# Substitutions in a nanobody against a DUF2268 protein

The target is a DUF2268 domain-containing protein from Bacillaceae.

Target sequence: MKVSIAHEYHHSVWTEEYFDPEEPVTVLDNLIFEGKAVMFEKLVYPDYSYIPINRSHILTFWEMIEDDLYKADLERSLEIITGAGNLPYLYGYSEGYKMVESYLNKHPNLTPEEWLGISEDVIFEEGDYLSNY

Starting nanobody, numbered sequentially: EVQLVESGGGLVQAGGSLRLSCAASGFTSPLPRYYWYRQAPGKEREWVAAIRSRGYTFYADSVKGRFTISRDNSKNTVYLQMNSLKPEDTAVYYCNVKDGPPRVIRESYWGQGTQVTVSS

Folding the sequences together gives this model.
Amino acid sequence: MKVSIAHEYHHSVWTEEYFDPEEPVTVLDNLIFEGKAVMFEKLVYPDYSYIPINRSHILTFWEMIEDDLYKADLERSLEIITGAGNLPYLYGYSEGYKMVESYLNKHPNLTPEEWLGISEDVIFEEGDYLSNY
Amino acid sequence: EVQLVESGGGLVQAGGSLRLSCAASGFTSPLPRYYWYRQAPGKEREWVAAIRSRGYTFYADSVKGRFTISRDNSKNTVYLQMNSLKPEDTAVYYCNVKDGPPRVIRESYWGQGTQVTVSS
């Protein structure tokens, strides 16, 4: 319950401060949005997590989604996040978390307030997440 | 300090073309996101086009197929090529850059705007 409340609190704060309804929101944007929420949960409640993080980087799953990353497609985002079809359960939550983690490992002194404000493009590109595939 | 300067506006007949430019300076982000917006008299400002990292582009339905956004990173300049112009495209066009997540309006910077007038 407290972990779920922390996740939803992050969404509420993020949406109010960082949302521009006129902008296109891509699949990559949605993955990193959820990845930031999962990272925040794990920092606030480190002993409790119900979103599994798969430490493997499996190319065949990545290939199912990589061409969609820059599409402004909410339905596809939700499919990837939850792991619809042939994707693993909660695939997009896990990938989004690992994207954020990859960036933060390169920038270990950032506070949550600081990294919440870093754009998805910077997180993904400067975190060098693609090097895992 | 971020500064954005638009140019290239003017008067053109319906069916004509214009190319807008936006020269940008003073960024701190390595991967700024560029947008074009427009505002017609008496209307709210509306989004027109965006260009993201790796050159991905997005367009409002009303301009798709007619307008093309592009950028030249070496000159810190973004362009809007406007073809098949219609009187409804008459507006002040604004360049906008955002230095944070797409859901954060208050971390954005705006130019002064350039007038585009399309006569019938």
């Amino acid at each position: 319950m407290k972990v779920s409340i922390a996740h939803e609190y992050h969404h509420s704060v993020w949406t109010e401060e960082y949302f521009d309804p006129e902008e296109p929101v891509t699949v990559l944007d949605n993955l990193i949005f959820e990845g930031k929420a999962v990272m925040f949960e794990k920092l606030v409640y480190p002993d409790y997590s119900y979103i599994p993080i798969n430490r493997s980087h499996i190319l065949t799953f990545w290939e199912m989604i990589e061409d969609d990353l820059y599409k402004a497609d909410l339905e596809r985002s939700l499919e990837i996040i939850t792991g619809a079809g042939n994707l693993p359960y909660l695939y997009g939550y896990s990938e989004g978390y690992k994207m954020v983690e990859s960036y933060l490992n390169k920038h270990p002194n950032l506070t949550p307030e600081e990294w919440l404000g870093i754009s998805e493009d910077v997180i993904f590109e400067e975190g060098d997440y693609l090097s895992n595939y | 300090e971020v500064q954005l300067v638009e140019s290239g506006g003017g008067l053109v007949q319906a069916g004509g073309s214009l190319r807008l430019s936006c020269a940008a300076s003073g960024f701190t982000s390595p991967l700024p996101r560029y947008y074009w917006y427009r505002q017609a008299p008496g209307k709210e400002r509306e989004w027109v086009a965006a260009i993201r990292s790796r050159g991905y582009t997005f367009y409002a339905d009303s301009v798709k197929g007619r307008f093309t956004i592009s950028r030249d990173n070496s000159k810190n300049t973004v362009y809007l090529q406007m073809n098949s112009l219609k009187p409804e495209d008459t507006a002040v066009y604004y360049c906008n850059v955002k230095d944070g997540p797409p859901r954060v309006i208050r971390e954005s910077y705006w130019g002064q705007g350039t007038q585009v007038t399309v006569s019938s």

All structures and binding outcomes here are computed predictions, not assay results.

## Step 1

Q: Binder V104 and R106, in CDR3, have no steady target contact. Would V104K with R106V change binding relative to the reference (the best design so far, here the starting nanobody)?

A: Yes, predicted binding is far weaker. The variant cannot be placed reliably, and the contacts do not explain why.

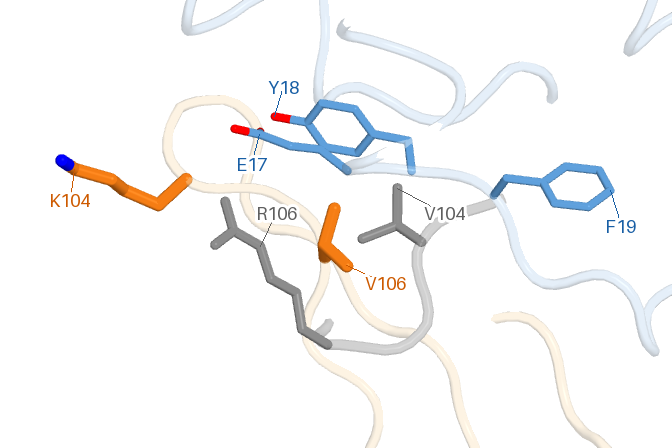
V104K and R106V overlaid on the reference pose, with old side chains gray, new ones orange, and target E17, Y18 and F19 blue. Here and below, any dashes link polar atoms that lie close in one sampled model; some don't hold up in repeat predictions, and the text doesn't count them.

## Step 2

Q: Binder L31, in CDR1, rests against target D121, V122 and E125. Is it true that L31R would impair recognition?

A: True, predicted recognition suffers greatly, and no dependable pose emerges. Despite the nearby acids, this position may need nonpolar packing more than positive charge.

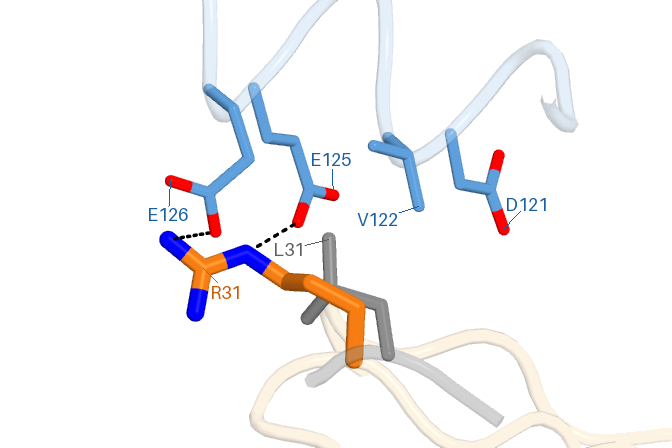
L31R with target D121, V122, E125 and E126.

## Step 3

Q: Binder S53, in CDR2, lies against target D121, while binder V104 has no steady partner. Following S53R and V104P, how does binding compare with the reference?

A: It is predicted to be far worse, with no clear binding mode. Arginine may crowd a small site, or proline may distort CDR3.

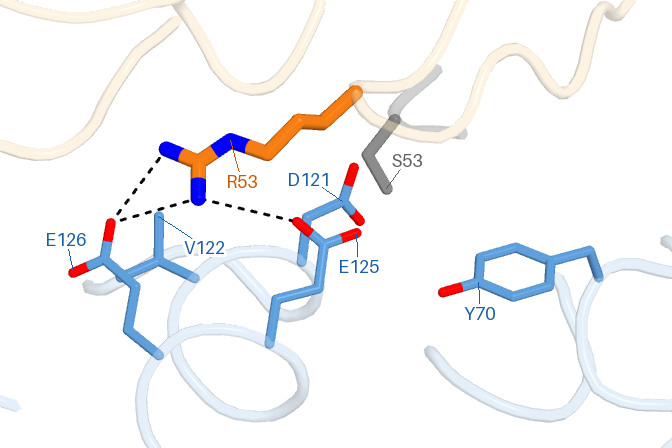
S53R with target Y70, D121 and E125.

## Step 4

Q: Binder R54, in CDR2, contacts target Y70 and E125. Would R54V make the nanobody bind any differently?

A: Yes, it is expected to bind much more weakly, and its placement becomes uncertain. Short, branched valine probably cannot match arginine's reach or complement the target's acid.

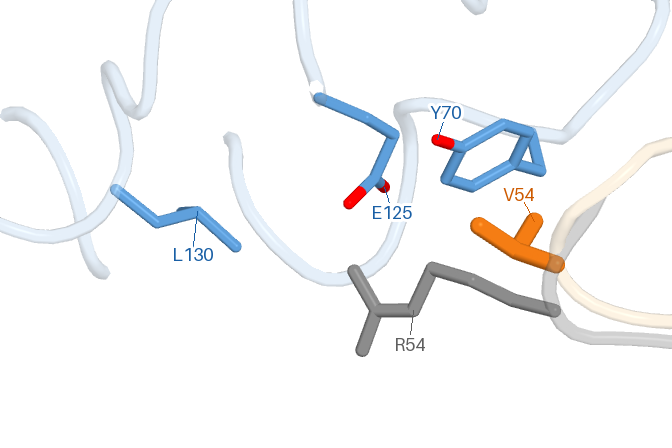
R54V with target Y70, E125 and L130.

## Step 5

Q: Binder Y35, in CDR1, touches and hydrogen-bonds to target E23, while binder R106 has no lasting contact. Y35N with R106E would impair recognition: true?

A: Not true; predicted recognition improves, and this variant becomes the reference. N35 keeps the interactions with target E23, and E106 remains unengaged. In addition, binder Y37 hydrogen-bonds to target D20, and binder A50 meets target P24. The smaller asparagine may let this target loop settle closer, though either substitution could be responsible.

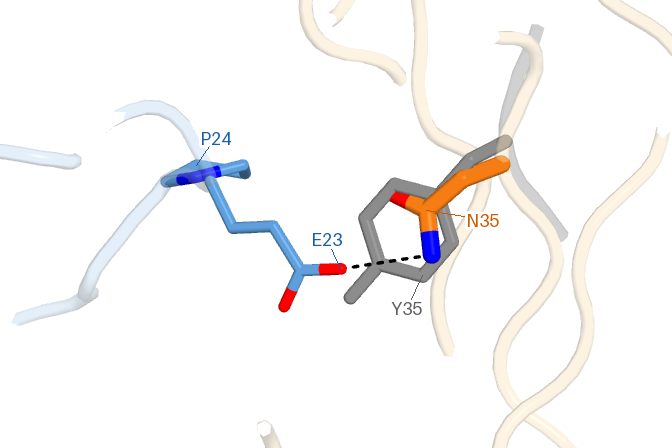
Y35N with target E23 and P24.

## Step 6

Q: Binder R33, in CDR1, forms salt bridges with target D29, E120 and D121, and binder K98, in CDR3, pairs with target E23. How does binding compare after R33Q and K98T?

A: Computed binding is far worse than the reference's, without a credible pose. Neutral side chains cannot form those salt bridges, a likely cause, although each substitution's share is unknown.

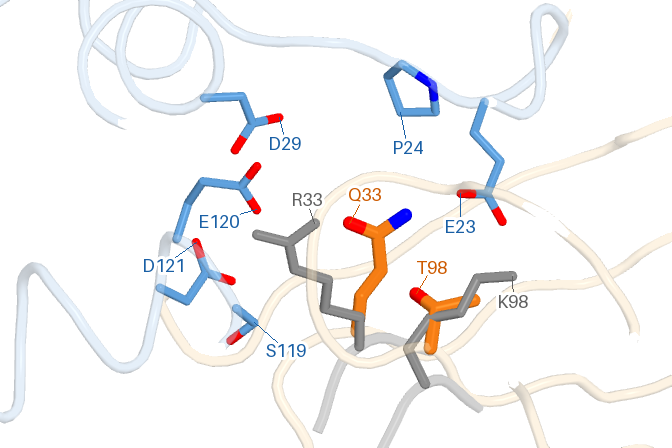
R33Q and K98T overlaid on the reference pose, with target E23, D29, E120 and D121.

## Step 7

Q: Binder L31 contacts target D121, V122 and E125, while F58, in CDR2, covers target P24, T26 and A72. Would L31Y with F58Y alter binding?

A: Yes, predicted binding is stronger, and both substitutions join the reference. The tyrosines preserve the earlier packing and add hydrogen bonds, Y31 to target E126 and Y58 to the backbone of target Y70. Binder R52 also gains a hydrogen bond to the target's P24 backbone, and binder R54 to target Y70. Adding polar bonds without sacrificing packing plausibly explains the gain, but neither tyrosine can be credited alone.

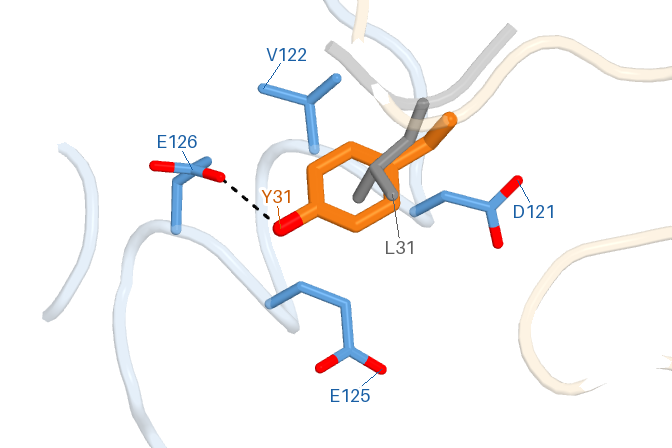
L31Y with target D121, V122, E125 and E126.

## Step 8

Q: Binder S53 now hydrogen-bonds to target D121, and N96, in CDR3, grazes target E23. Is it true that S53R with N96H would impair recognition?

A: True, modelled recognition falls sharply. R53 forms a salt bridge with target E125 and H96 brushes target D20, but the nanobody shifts, and its Y37 loses hydrogen bonds to target D20 and E23. The new ion pair apparently cannot repay the disruption.

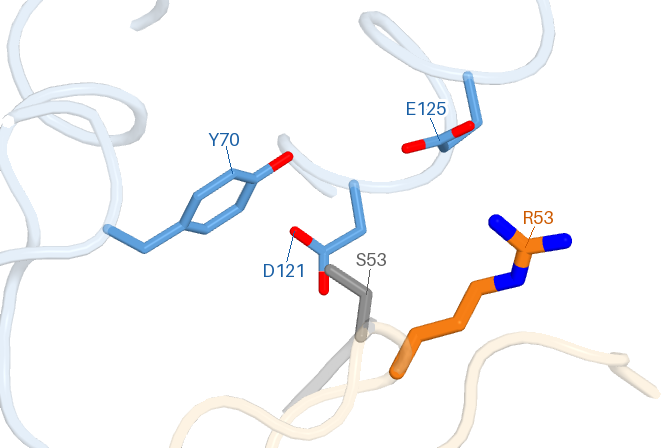
S53R with target Y70, D121 and E125.

## Step 9

Q: Binder Y56, in CDR2, leans on target Y70, and R103, in CDR3, skims target E17 and Y18. Following Y56G and R103K, how does binding compare?

A: It is predicted to be much worse. G56 has no steady contact, K103 meets target L110, and in the altered pose binder R33 loses target D29 and D121. Removing the aromatic ring may deprive CDR2 of support, though the lysine could also contribute.

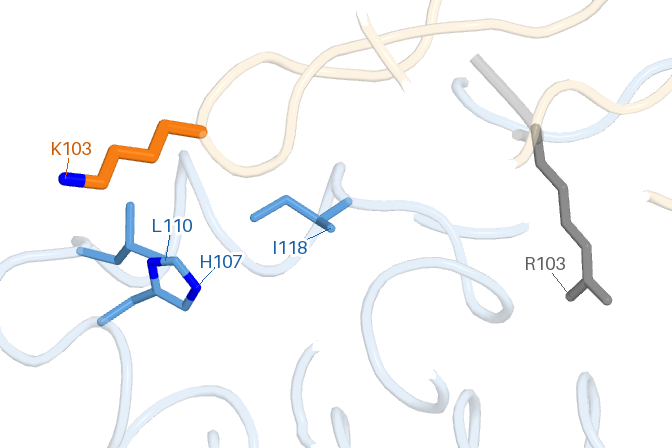
R103K with target H107, L110 and I118, the reference overlaid on the variant's pose.

## Step 10

Q: Binder R33 pairs with target D29, E120 and D121, and binder Y56 touches target Y70. Would R33E with Y56V change binding?

A: Yes, computed binding is far weaker, and no reliable arrangement appears. Glutamate probably repels the acidic cluster, while valine may give up useful packing.

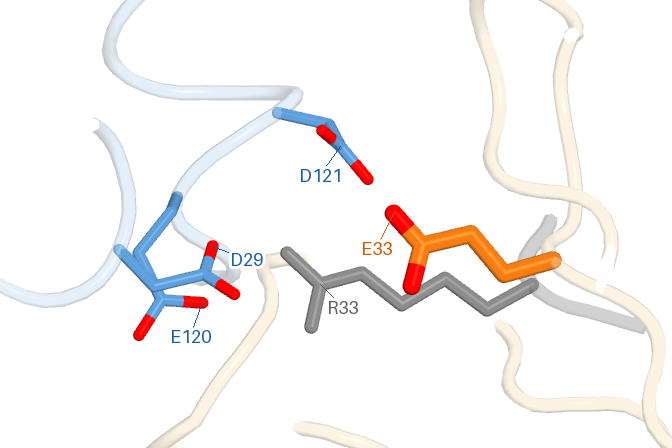
R33E overlaid on the reference pose, with target D29, E120 and D121.

## Step 11

Q: Binder R54 lies against and hydrogen-bonds to target Y70, and forms a salt bridge with target E125. R54L would impair recognition: true?

A: True, and the predicted loss is large. Leucine touches both residues but makes neither polar bond. Binder Y31 also loses its hydrogen bond to target E126, and binder R33 trades target D29 and E120 for E23. Together with R54V, this suggests that nonpolar contact is insufficient here.

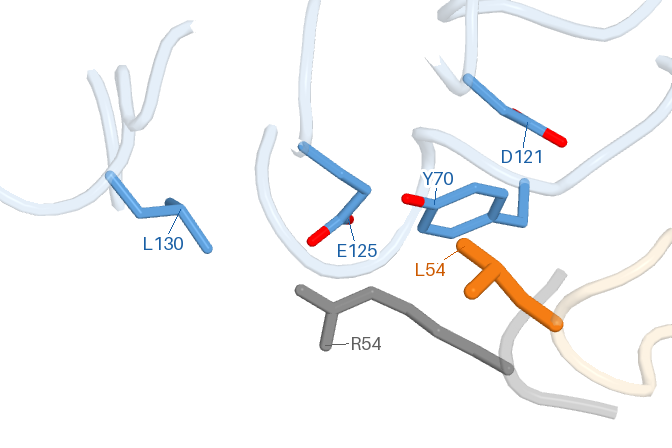
R54L with target Y70, D121, E125 and L130.

## Step 12

Q: Binder R33 bridges to target D29, E120 and D121, and binder K98 to target E23. How does binding compare following R33N and K98H?

A: It is expected to be far worse, with no trustworthy pose. Asparagine and mostly uncharged histidine are shorter than the residues they replace, so polarity seems a poor substitute for charge and reach.

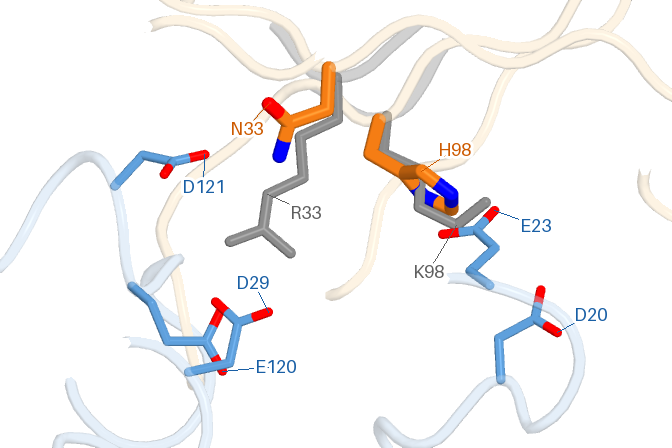
R33N and K98H overlaid on the reference pose, with target E23, D29, E120 and D121.

## Step 13

Q: Binder Y31 spans target D121, V122, E125 and E126, hydrogen-bonding to the last. Would Y31S make any difference to binding?

A: Yes, predicted binding weakens greatly. Serine only grazes target S119, D121 and V122, the nanobody moves, and its R33 leaves the acidic cluster for target E23. The large ring probably helps hold CDR1 in position.

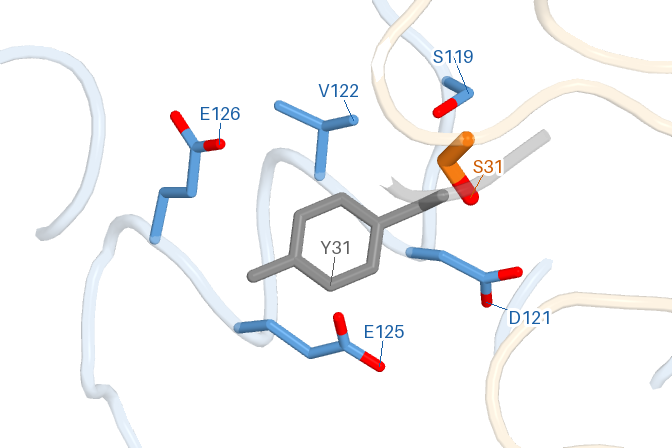
Y31S with target S119, D121, V122, E125 and E126.

## Step 14

Q: Binder N35 touches target E23, while R52, in CDR2, pairs with target D29 and hydrogen-bonds to the target's P24 backbone. Is it true that N35Y with R52Y would impair recognition?

A: True, modelled recognition is much poorer, and the placement is unresolved. Since the starting design accommodates Y35, losing arginine's salt bridge is the likelier cause, though it is not tested alone.

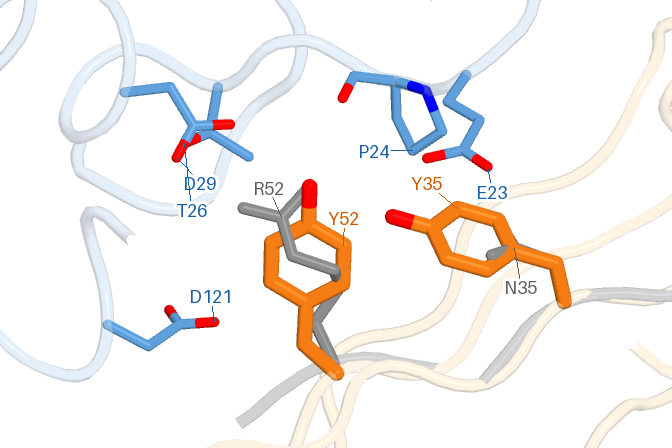
N35Y and R52Y overlaid on the reference pose, with target E23, P24 and D29.

## Step 15

Q: Binder Y56 rests on target Y70, and binder R103 lightly touches target E17 and Y18. Following Y56V and R103L, how does binding compare?

A: It is predicted to be worse than the reference's. V56 scarcely reaches target Y70, while L103 contacts target H107 and L110 and makes a backbone hydrogen bond to target Y103. The pose changes, separating binder R33 from target D29 and D121. These losses seem to outweigh the new CDR3 contacts.

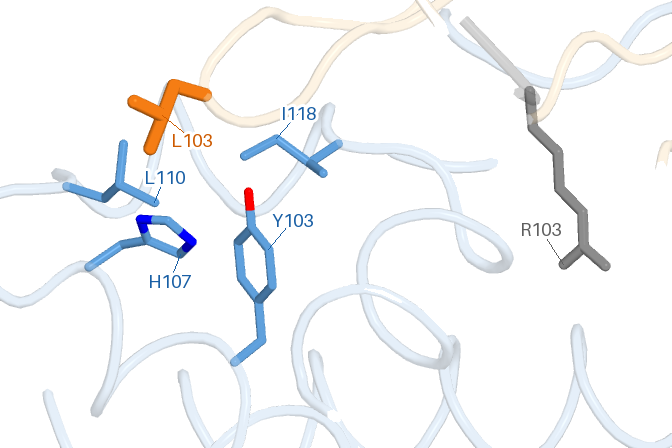
R103L with target Y103, H107 and L110, the reference overlaid on the variant's pose.

## Step 16

Q: Binder P101, in CDR3, sits against target G117. Would P101I leave the nanobody binding any differently?

A: Yes, it is predicted to bind more strongly, and becomes the reference. Isoleucine only brushes target V122, but the pose adjusts. Binder P102 meets target E126, while binder R103 lies against target H107 and makes a backbone hydrogen bond to target Y103. Removing proline's backbone constraint may let these neighbours reach the target.

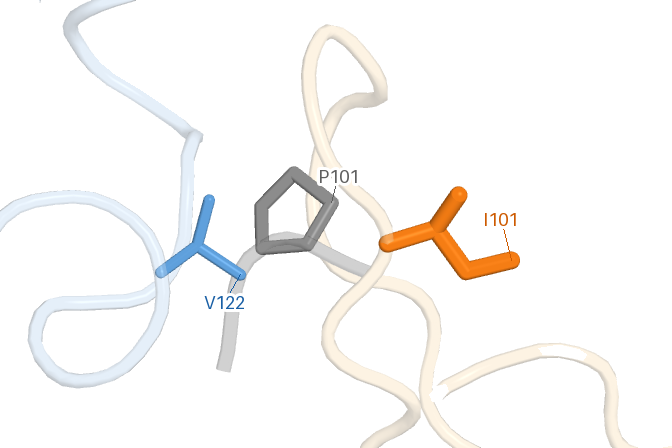
P101I with target V122, the earlier binder overlaid on the variant's pose.

## Step 17

Q: Binder R103 now contacts target H107 and bonds through its backbone to target Y103. R103G would impair recognition: true?

A: True, computed recognition drops steeply. In a shifted pose, glycine merely skims target A6 and Y9, and binder R33 loses target D29 and D121. Lost packing and added flexibility may unsettle CDR3.

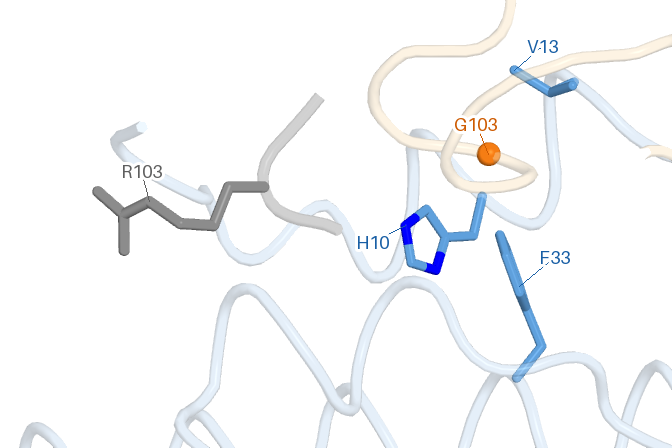
R103G with target H10, V13 and F33, the reference overlaid on the variant's pose.

## What this target wants

The best design comes from step 16. It carries L31Y, Y35N, F58Y, P101I and R106E, and is predicted to bind far better than the starting nanobody.

Final sequence: EVQLVESGGGLVQAGGSLRLSCAASGFTSPYPRYNWYRQAPGKEREWVAAIRSRGYTYYADSVKGRFTISRDNSKNTVYLQMNSLKPEDTAVYYCNVKDGIPRVIEESYWGQGTQVTVSS

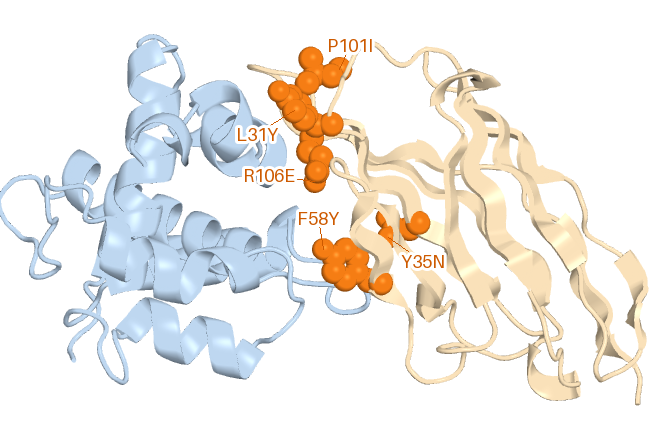
The final complex, with the target pale blue, the binder pale orange and side chains that differ from the start as orange spheres.

The predictions favor long, positive binder side chains facing the target's acids: R33 at D29, E120 and D121, R52 at D29, R54 at E125, and K98 at E23. They also favor aromatic packing, with binder Y31 on the target helix around V122, and binder Y56 and Y58 near target Y70. Binder N35 and Y37 supply hydrogen bonds to target E23. In CDR3, isoleucine is preferred to proline at 101, with R103 retained against target H107.

They disfavor removing the paired charges, putting arginine or serine at binder position 31, or putting glycine at 103. Arginine at 53, smaller residues at 56 and replacements of V104 also look risky, though these appear only in paired substitutions. Positive charge seems useful where it fits, and a new contact is unlikely to help if it pulls binder R33 from its acidic partners.